This site asks a binder to handle several kinds of chemistry at once. Its helices mix greasy side chains with acids and arginines, and beside them lie a strand and glycine-containing loops with exposed backbone. Covering such a surface means burying carbon without stranding polar groups. The target is a STAS-like domain-containing protein from Desulfovirgula thermocuniculi, possibly just one domain of it, and the binder is an antibody Fv. Nothing here is measured: structures and binding outcomes alike are predictions.

Target sequence: MRLFLGRYGPCLAGRALGREVRERIRETLAGSDRVILDFGGVEVASHGFCDEAFGKLAQEMGFSAFKRAVRFSNCSEDVAAVVRYALRERSRAVEGV

Starting binder: VH: QVQLVQSGAEVKKPGSSVKVSCKASGGSSNLFLISWVRQAPGQGLEWMGWIITIYGITNYAQKFQGRVIITADESSNTAYMELNSLKSEDTAVYYCAKVLTKYKYSGGGYTYTMKVIWGQGTMVTVSS VL: DIVLTQTPLSLPVSLGDQASISCRSSQSIEDDFFDTSLHWYLQKPGQSPKLLIYKVSNRASGVPDRFSGSGSGTDFTLKISRVEAEDLGVYFCSQSDFDNIATFGAGTKLELK

In silico complex, binder last:
């Protein structure tokens, strides 16, 4: 199942949009075992958006389950760097007990 | 037509430090993700680290951890690489580089192309 | 760190030959989350490296279709179907991983016999 994030415009920003995207991913995973997040046309993704949409979801699902279920496609290196950072931040928070 | 313009060549003594600048010009947006790569004379390429300029987030190659500091000044659209405790083996050309992505909409979807913009290089010579 | 081993280190050719350069990683570089970031560059004397192939098999803008890339897992190949004089120089593969730093192969010098 492929979700096209460029439908939200070239700039993915704000935690409200992040929550909306997280819910869309969750809905997709209820009916499919995998989702491909397609970033075609996305020029910028803010840290807050990435944390809300992906970081919190990975933390909620557990990283192993998230890795098996979610793939990022067509990311620019700028966007990928922010996504990686948000995921890494949430990974460290789980382990920081 | 983005260009990355680096500071000029430097000659340094062992034990000192060097700070190389890299400025984006040509009407492009922010540097954002920028990498530093070096090449010793007659040798291969060696990645040193990157910075996400807007957030100040860095990642360094293990070989340079503790000796390299990568910083940025958003107002001048300039990144910096500082290498401390210089040794003769640090003699190299130092490059900054940025990956650009262009999206093209056609046939009902997006394809993209990748381009890498390199600075002109900064020769740093470390000698007694 | 992931080590990229290029073979051969020197590849003498005649113009018009086919050429093949191998890049082997010390462990799989297939990313769990992202496309494989295996890239190929050409560097000519006195110049910065120039991107040829990105993400295993995609030609960069302006790169002729005589260049092709392939591979998966740990084994990757750059091929030149018909070498021209402008293709001479040193070829590098590179990778970056989610949790690792970027690394480069040692280079392959494509040179005339």
């Amino acid at each position: 199942m492929r979700l096209f994030l460029g439908r939200y415009g070239p700039c993915l920003a704000g935690r409200a949009l992040g929550r909306e995207v997280r819910e869309r991913i969750r809905e997709t995973l209820a009916g499919s075992d995998r989702v491909i997040l397609d970033f075609g046309g996305v020029e910028v993704a803010s840290h807050g958006f990435c944390d809300e949409a992906f970081g919190k979801l990975a933390q909620e699902m557990g990283f192993s389950a998230f890795k098996r279920a979610v793939r990022f496609s067509n990311c620019s290196e700028d966007v990928a760097a922010v996504v990686r950072y948000a995921l890494r931040e949430r990974s460290r928070a789980v382990e920081g007990v | 037509q983005v260009q990355l313009v680096q500071s000029g060549a430097e000659v340094k003594k062992p034990g000192s430090s060097v700070k190389v600048s890299c400025k984006a010009s040509g009407g492009s947006s922010n540097l954002f993700l920028i990498s530093w790569v070096r090449q010793a004379p007659g040798q291969g390429l060696e990645w040193m680290g990157w910075i996400i300029t807007i957030y100040g987030i860095t990642n360094y190659a293990q070989k340079f951890q503790g000796r390299v500091i990568i910083t940025a000044d958003e107002s001048s659209n300039t990144a910096y690489m500082e290498l401390n405790s210089l040794k003769s083996e640090d003699t190299a050309v130092y490059y900054c580089a940025k990956v650009l992505t262009k999206y093209k909409y056609s046939g009902g979807g997006y394809t993209y192309t990748m381009k890498v913009i390199w600075g002109q290089g900064t020769m740093v010579t470390v000698s007694s | 760190d992931i080590v990229l081993t290029q073979t051969p280190l020197s590849l003498p050719v005649s113009l018009g030959d086919q050429a093949s350069i191998s890049c082997r990683s010390s462990q799989s570089i297939e990313d769990d989350f992202f496309d494989t970031s295996l890239h190929w560059y050409l560097q000519k004397p006195g110049q910065s490296p120039k991107l040829l192939i990105y993400k295993v098999s995609n030609r960069a803008s302006g790169v002729p279709d005589r260049f092709s890339g392939s591979g998966s897992g740990t084994d990757f190949t750059l091929k030149i179907s018909r070498v021209e004089a402008e293709d001479l120089g040193v070829y590098f593969c590179s990778q970056s991983d989610f949790d690792n730093i970027a690394t480069f192969g040692a280079g392959t010098k494509l040179e005339l016999k």

Binder residues carry H: or L: for the heavy or light chain and are numbered sequentially along each, not by an antibody scheme. Residues without a prefix are the target's. The starting binder is the first running best.

## Mutant 1

With glycine in place of H:Tyr103 and leucine in place of H:Tyr110, the binder is predicted to bind far less strongly. Both CDR-H3 rings originally lie against Gly40 and Gly41, and H:Tyr103 also hydrogen-bonds to the backbone of Asn74 and Ser76. The mutant has no reliable modelled position, so its contacts are unknown. Glycines leave a flat surface that plausibly suits aromatic rings.

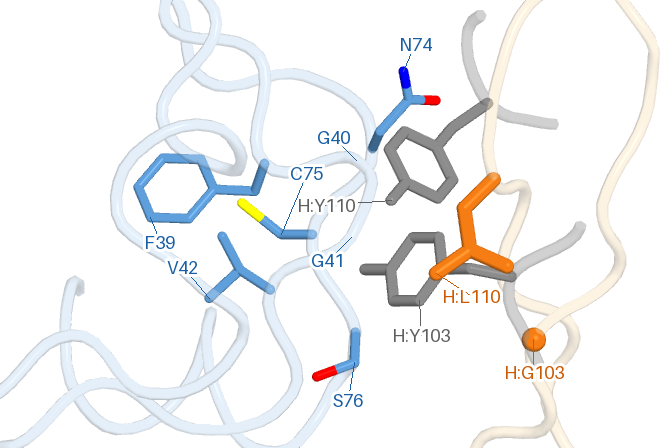
Glycine at H:103 and leucine at H:110 near Gly40, Gly41, Asn74 and Ser76, with old side chains gray, new ones orange and target residues blue. These views use one predicted model apiece and draw its polar contacts as dashes; the discussion ignores those that don't recur across predictions.

## Mutant 2

Aspartate in place of H:Asn59 and phenylalanine in place of H:Tyr103, versus the running best: the mutant is expected to bind more weakly. H:Asp59 gains a salt bridge to Arg88 where asparagine had no lasting contact. H:Phe103 stays against Gly40, Asn74 and Ser76 but, lacking a hydroxyl, loses the hydrogen bonds to their loop's backbone at Asn74 and Ser76. That loss may outweigh the new charge pair.

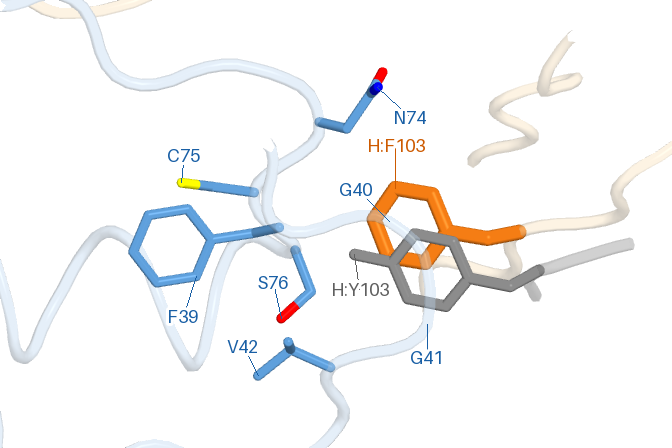
Phenylalanine at H:103 near Gly40, Asn74 and Ser76.

## Mutant 3

Carrying tyrosine in place of H:Phe32 and glutamate in place of H:Lys115, the binder is predicted to bind like the running best. Either ring at H:32 rests on Asp78 and Val82, and neither residue at H:115 holds the target. Contacts added elsewhere, from H:Ile52 to Val82 and L:Asn100 to Ala81, bring no evident advantage.

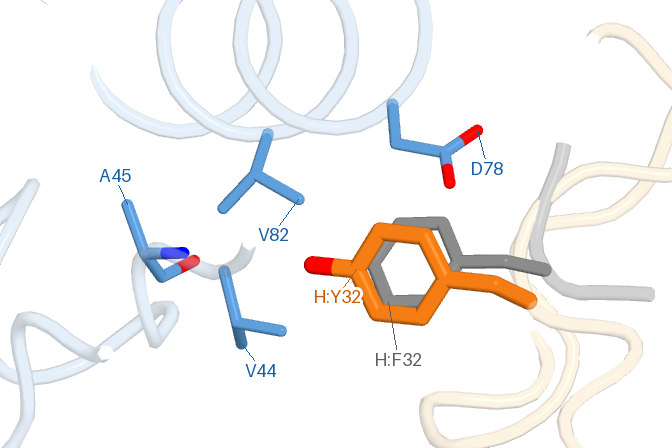
Tyrosine at H:32 near Asp78 and Val82.

## Mutant 4

The binder bearing alanine in place of H:Tyr55 and tyrosine in place of L:Phe98 is expected to engage the target far less tightly. H:Tyr55 originally leans on His47 and hydrogen-bonds to its backbone, while L:Phe98 covers Arg84 and Leu87. Alanine cannot replace the first ring, and a hydroxyl may suit the second poorly, but the mutant's placement is too uncertain to tell.

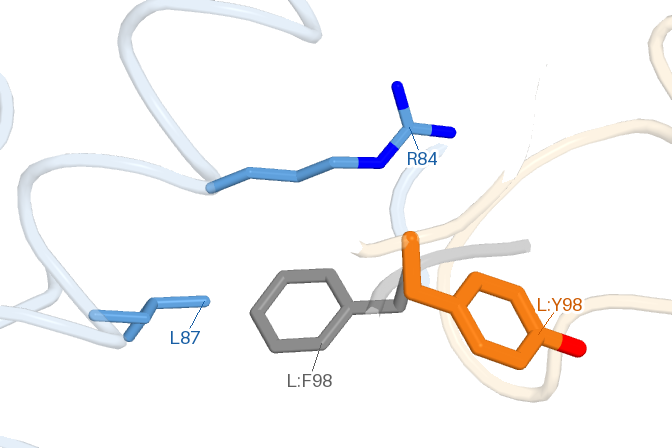
Tyrosine at L:98 near Arg84 and Leu87.

## Mutant 5

With leucine in place of H:Ile57 and asparagine in place of H:Tyr112, the binder appears in prediction to fall far short of the running best. The original residues touch Tyr85 and Asn74, respectively. No dependable complex emerges for the mutant, and those modest contacts do not explain so large a drop.

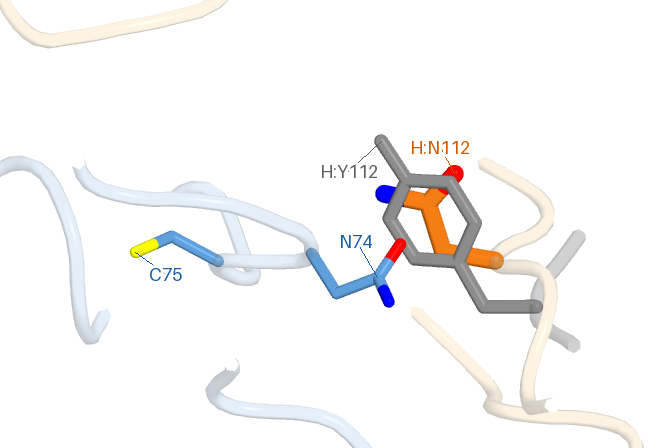
Asparagine at H:112 near Asn74 and Cys75.

## Mutant 6

Given glycine in place of H:Tyr55 and leucine in place of H:Ile57, the binder is predicted to bind less strongly. Leucine keeps the Tyr85 contact, whereas glycine gives up both the packing and the hydrogen bond at His47. The missing ring is the likelier cause, and new contacts elsewhere with Glu77, Val82 and Arg88 do not compensate.

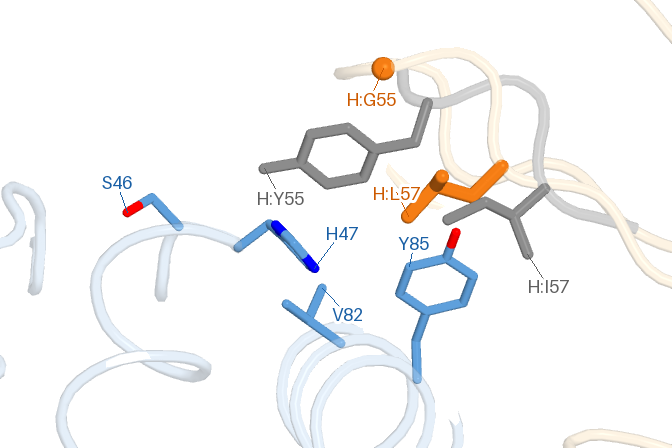
Glycine at H:55 and leucine at H:57 near His47 and Tyr85.

## Mutant 7

Glycine in place of L:Phe34 and tyrosine in place of L:Asp35, versus the running best: predicted binding is far weaker. L:Phe34 normally nestles among Phe72, Cys75, Ala80, Val83 and Arg84, while L:Asp35 pairs with Arg71. The mutant cannot be placed with confidence, but it lacks both the ring for that largely hydrophobic hollow and the complementary charge.

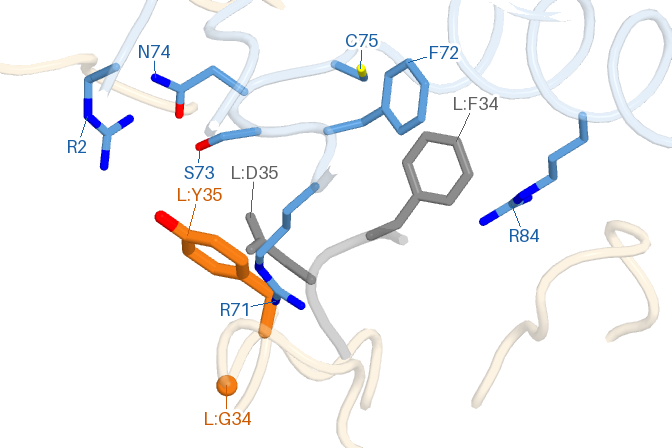
Glycine at L:34 and tyrosine at L:35, laid onto the earlier design's pose near Arg71, Phe72 and Arg84.

## Mutant 8

Carrying valine in place of H:Tyr55 and tyrosine in place of L:Asp35, the binder is expected to bind far worse. Valine has no hydroxyl for the His47 backbone, and tyrosine cannot form a salt bridge with Arg71. Either loss could matter, though the modelled arrangement is again unreliable.

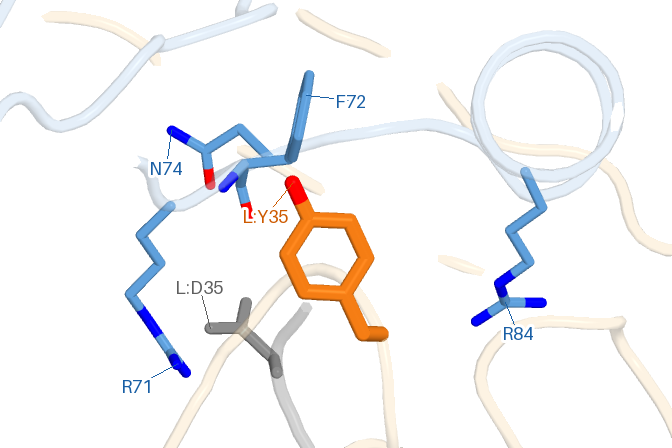
Tyrosine at L:35, laid onto the earlier design's pose near Arg71 and Asn74.

## Mutant 9

The binder bearing isoleucine in place of H:Leu33 and asparagine in place of L:Asp32 is predicted to engage the target more tightly. Isoleucine touches only Asp78, where leucine also reached Glu77 and Ala81 and made a main-chain hydrogen bond to Asp78. L:32 remains peripheral, near Val70 and Arg71.

The gain may come from resettling elsewhere: H:Trp50 now meets Ala81, L:Asp35 hydrogen-bonds to the Asn74 backbone, and L:Ser37 to Glu77. Neither mutation can be credited alone, and both carry forward in the new running best.

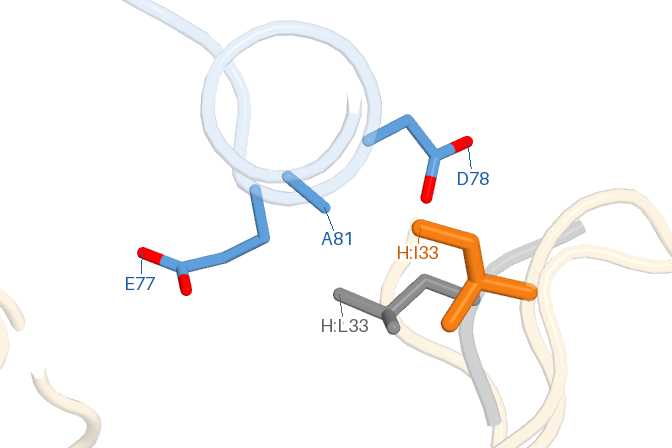
Isoleucine at H:33 near Glu77, Asp78 and Ala81.

## Mutant 10

With methionine in place of H:Ile57 and lysine in place of L:Ser96, the binder appears in prediction to match the running best. Methionine keeps Tyr85 and also reaches His47. Lysine turns a glancing contact with Glu77 into a salt bridge, but hydrogen bonds from L:Ser37 to Glu77 and L:Asp97 to Arg84 disappear. This looks like an even trade, and neither mutation is kept.

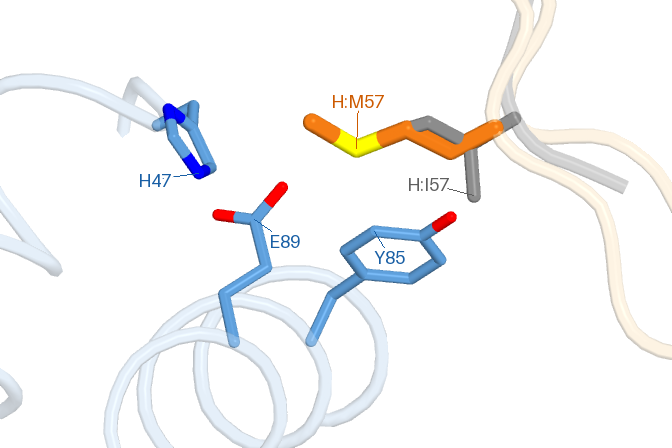
Methionine at H:57 near His47 and Tyr85.

## Mutant 11

If the binder receives methionine in place of L:Phe33 and isoleucine in place of L:Asn100, it is predicted to bind far less strongly. Methionine preserves most of the ring's contacts with Phe66, Lys67, Phe72 and Leu87, along with the backbone pairing to Phe72. Isoleucine only grazes Arg88, abandoning asparagine's hydrogen bonds to Arg84 and the Ala81 backbone. That polar loss seems the likelier cause, though contacts with His47, Asn74 and Glu77 also lapse elsewhere.

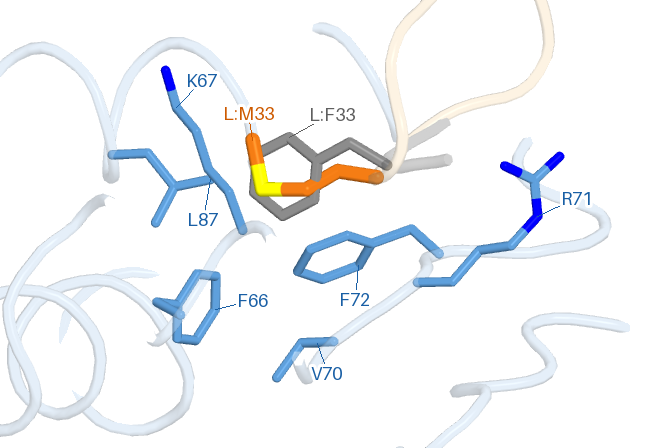
Methionine at L:33 near Phe66, Lys67, Phe72 and Leu87.

## Mutant 12

Phenylalanine in place of H:Tyr103 and valine in place of L:Ile101, versus the running best: the mutant is expected to bind more weakly. The ring still covers Gly40 and Gly41 but no longer bonds to the Asn74 and Ser76 backbone. L:101 stays off the target, although L:Phe98 loses touch with Arg88. As in mutant 2, suspicion falls on the hydroxyl.

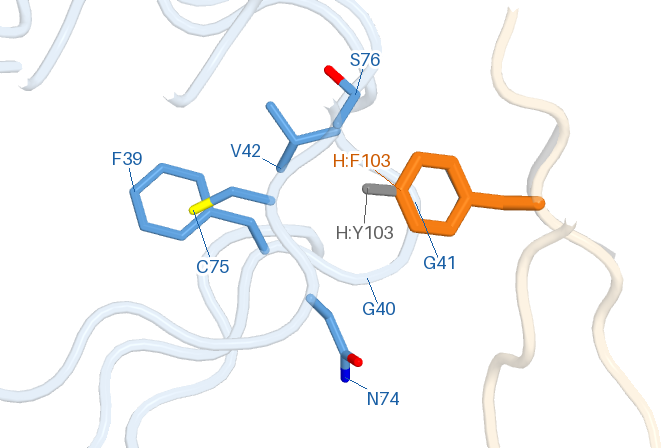
Phenylalanine at H:103 near Gly40, Gly41, Asn74 and Ser76.

## Mutant 13

Carrying aspartate in place of H:Tyr112 and glycine in place of L:Phe34, the binder is predicted to bind far worse. In the running best, H:Tyr112 rests on Ser76 and L:Phe34 sits among Phe72, Ala80, Val83 and Arg84. No trustworthy complex is obtained. Emptying that hollow, as in mutant 7, is a plausible cause.

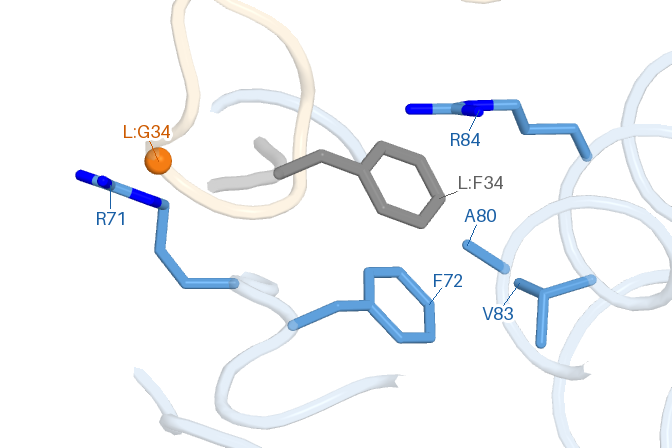
Glycine at L:34 near Phe72, Ala80, Val83 and Arg84.

## Mutant 14

The binder bearing glycine in place of H:Tyr112 and isoleucine in place of L:Ser96 is expected to engage the target more tightly. Glycine gives up the Ser76 contact and merely skims Asn74, while isoleucine, like serine, only brushes Glu77 and Arg84. These contacts do not explain the gain. The H:112 ring is dispensable here, so its loss alone may not account for mutants 5 and 13. Both mutations pass into the new running best.

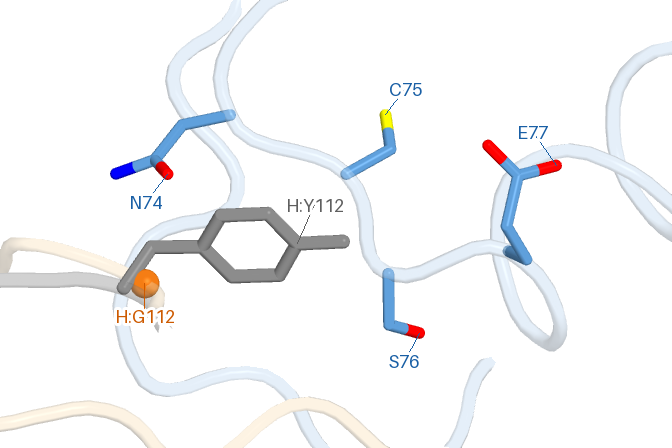
Glycine at H:112 near Asn74 and Ser76.

## Mutant 15

With tryptophan in place of L:Phe34 and glutamate in place of L:Asp97, the binder appears in prediction to underperform the running best. Tryptophan keeps Phe72, Val83 and Arg84 and reaches Ala80, but loses Leu87 and the main-chain hydrogen bond to Arg71. L:Phe98 also leaves Arg88. Either acid at L:97 hardly meets Arg84, so an oversized ring is the more natural explanation.

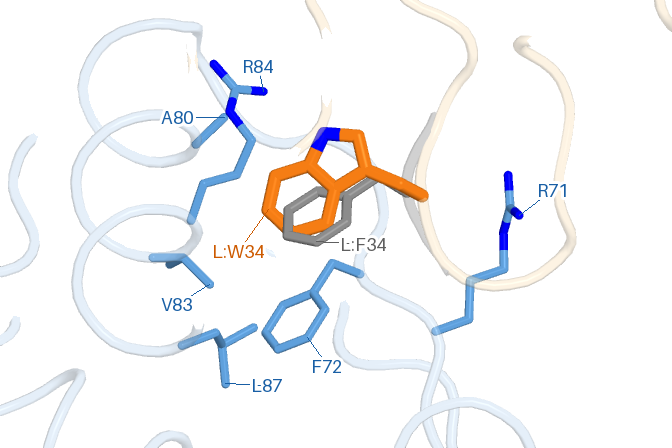
Tryptophan at L:34 near Arg71, Phe72, Val83, Arg84 and Leu87.

## Mutant 16

Given phenylalanine in place of H:Tyr103 and asparagine in place of L:Asp97, the binder is predicted to bind about as strongly as the running best. The hydroxyl's bonds vanish again, while the ring lies against Gly40, Gly41 and Asn74. L:Asn97 gains a hydrogen bond from its backbone to Arg84, which may offset the loss. The hydroxyl thus seems helpful without being essential. Neither mutation is kept.

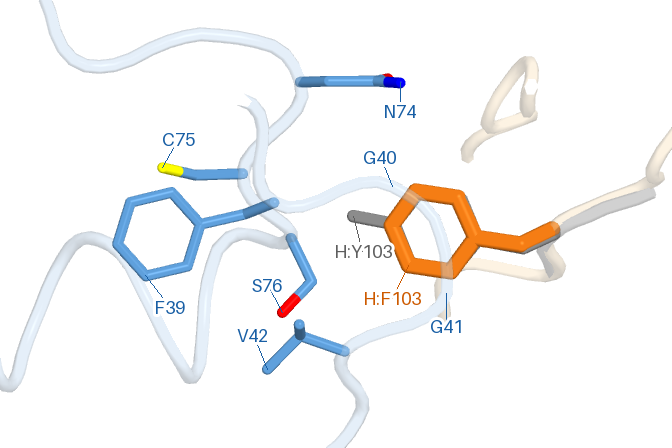
Phenylalanine at H:103 near Gly40, Gly41 and Asn74.

## Mutant 17

Leucine in place of both H:Tyr103 and L:Phe34, versus the running best: predicted binding is weaker. H:Leu103 makes only faint contact with the loops, and H:Tyr110 loses its hold on Gly41 and Asn74. L:Leu34 retains Phe72 and Arg84 but loses Val83, Leu87 and the bond to Arg71. Despite new contacts elsewhere with Glu77 and Arg84, leucine seems a poor substitute for these broad rings.

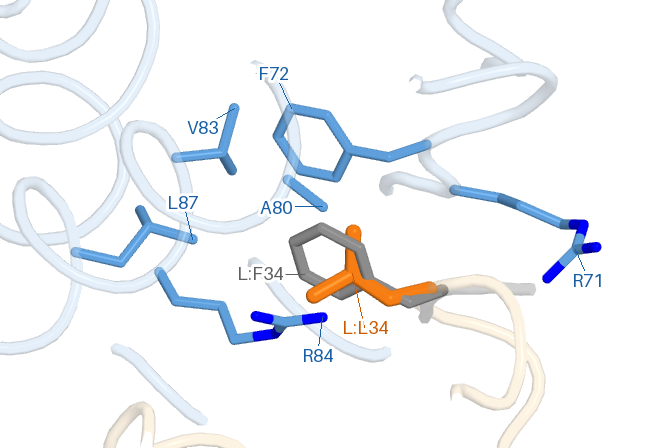
Leucine at L:34 near Arg71, Phe72, Val83, Arg84 and Leu87.

## What the predictions favor

The best design overall is mutant 14, carrying H:Ile33, H:Gly112, L:Asn32 and L:Ile96. It is predicted to bind far better than the start, with a confidently modelled interface.

Final binder: VH: QVQLVQSGAEVKKPGSSVKVSCKASGGSSNLFIISWVRQAPGQGLEWMGWIITIYGITNYAQKFQGRVIITADESSNTAYMELNSLKSEDTAVYYCAKVLTKYKYSGGGYTGTMKVIWGQGTMVTVSS VL: DIVLTQTPLSLPVSLGDQASISCRSSQSIEDNFFDTSLHWYLQKPGQSPKLLIYKVSNRASGVPDRFSGSGSGTDFTLKISRVEAEDLGVYFCSQIDFDNIATFGAGTKLELK

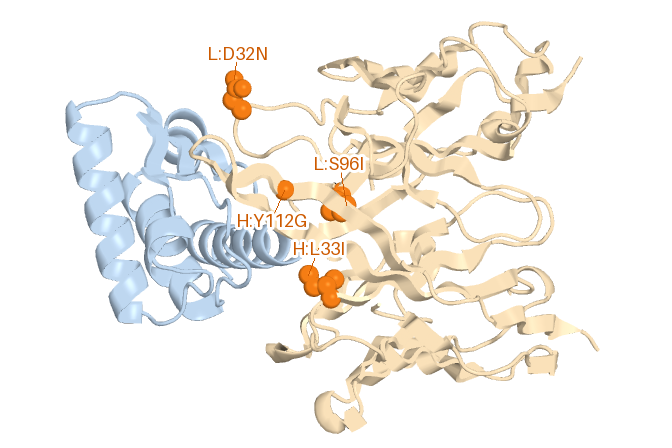
The whole final complex, with the target pale blue, the binder pale orange and side chains that differ from the start as orange spheres.

The predictions favor aromatic rings on this target's flat and greasy patches. Phenylalanine suits L:34, against Phe72, Val83 and Leu87, with L:Phe33 and L:Phe98 covering the neighboring helical surface. Tyrosines at H:103 and H:110 lie over Gly40 and Gly41. At H:103 and H:55, tyrosine also offers a hydroxyl to exposed target backbone.

Matched polar partners surround these rings: L:Asp35 for Arg71, L:Asn100 for Ala81 and Arg84, H:Lys98 for Asp78, and L:Asp99 for Arg88, the last two untested by mutation. H:32 appears to accept phenylalanine or tyrosine, and H:57 isoleucine or methionine.

Because every mutant changes two residues, these preferences remain inferences. They argue against shrinking the rings at H:55 and H:103, resizing L:Phe34, or replacing L:Asp35 and L:Asn100 with bulky or greasy groups. They also caution against expecting an added salt bridge to improve predicted binding when existing hydrogen bonds are lost alongside it.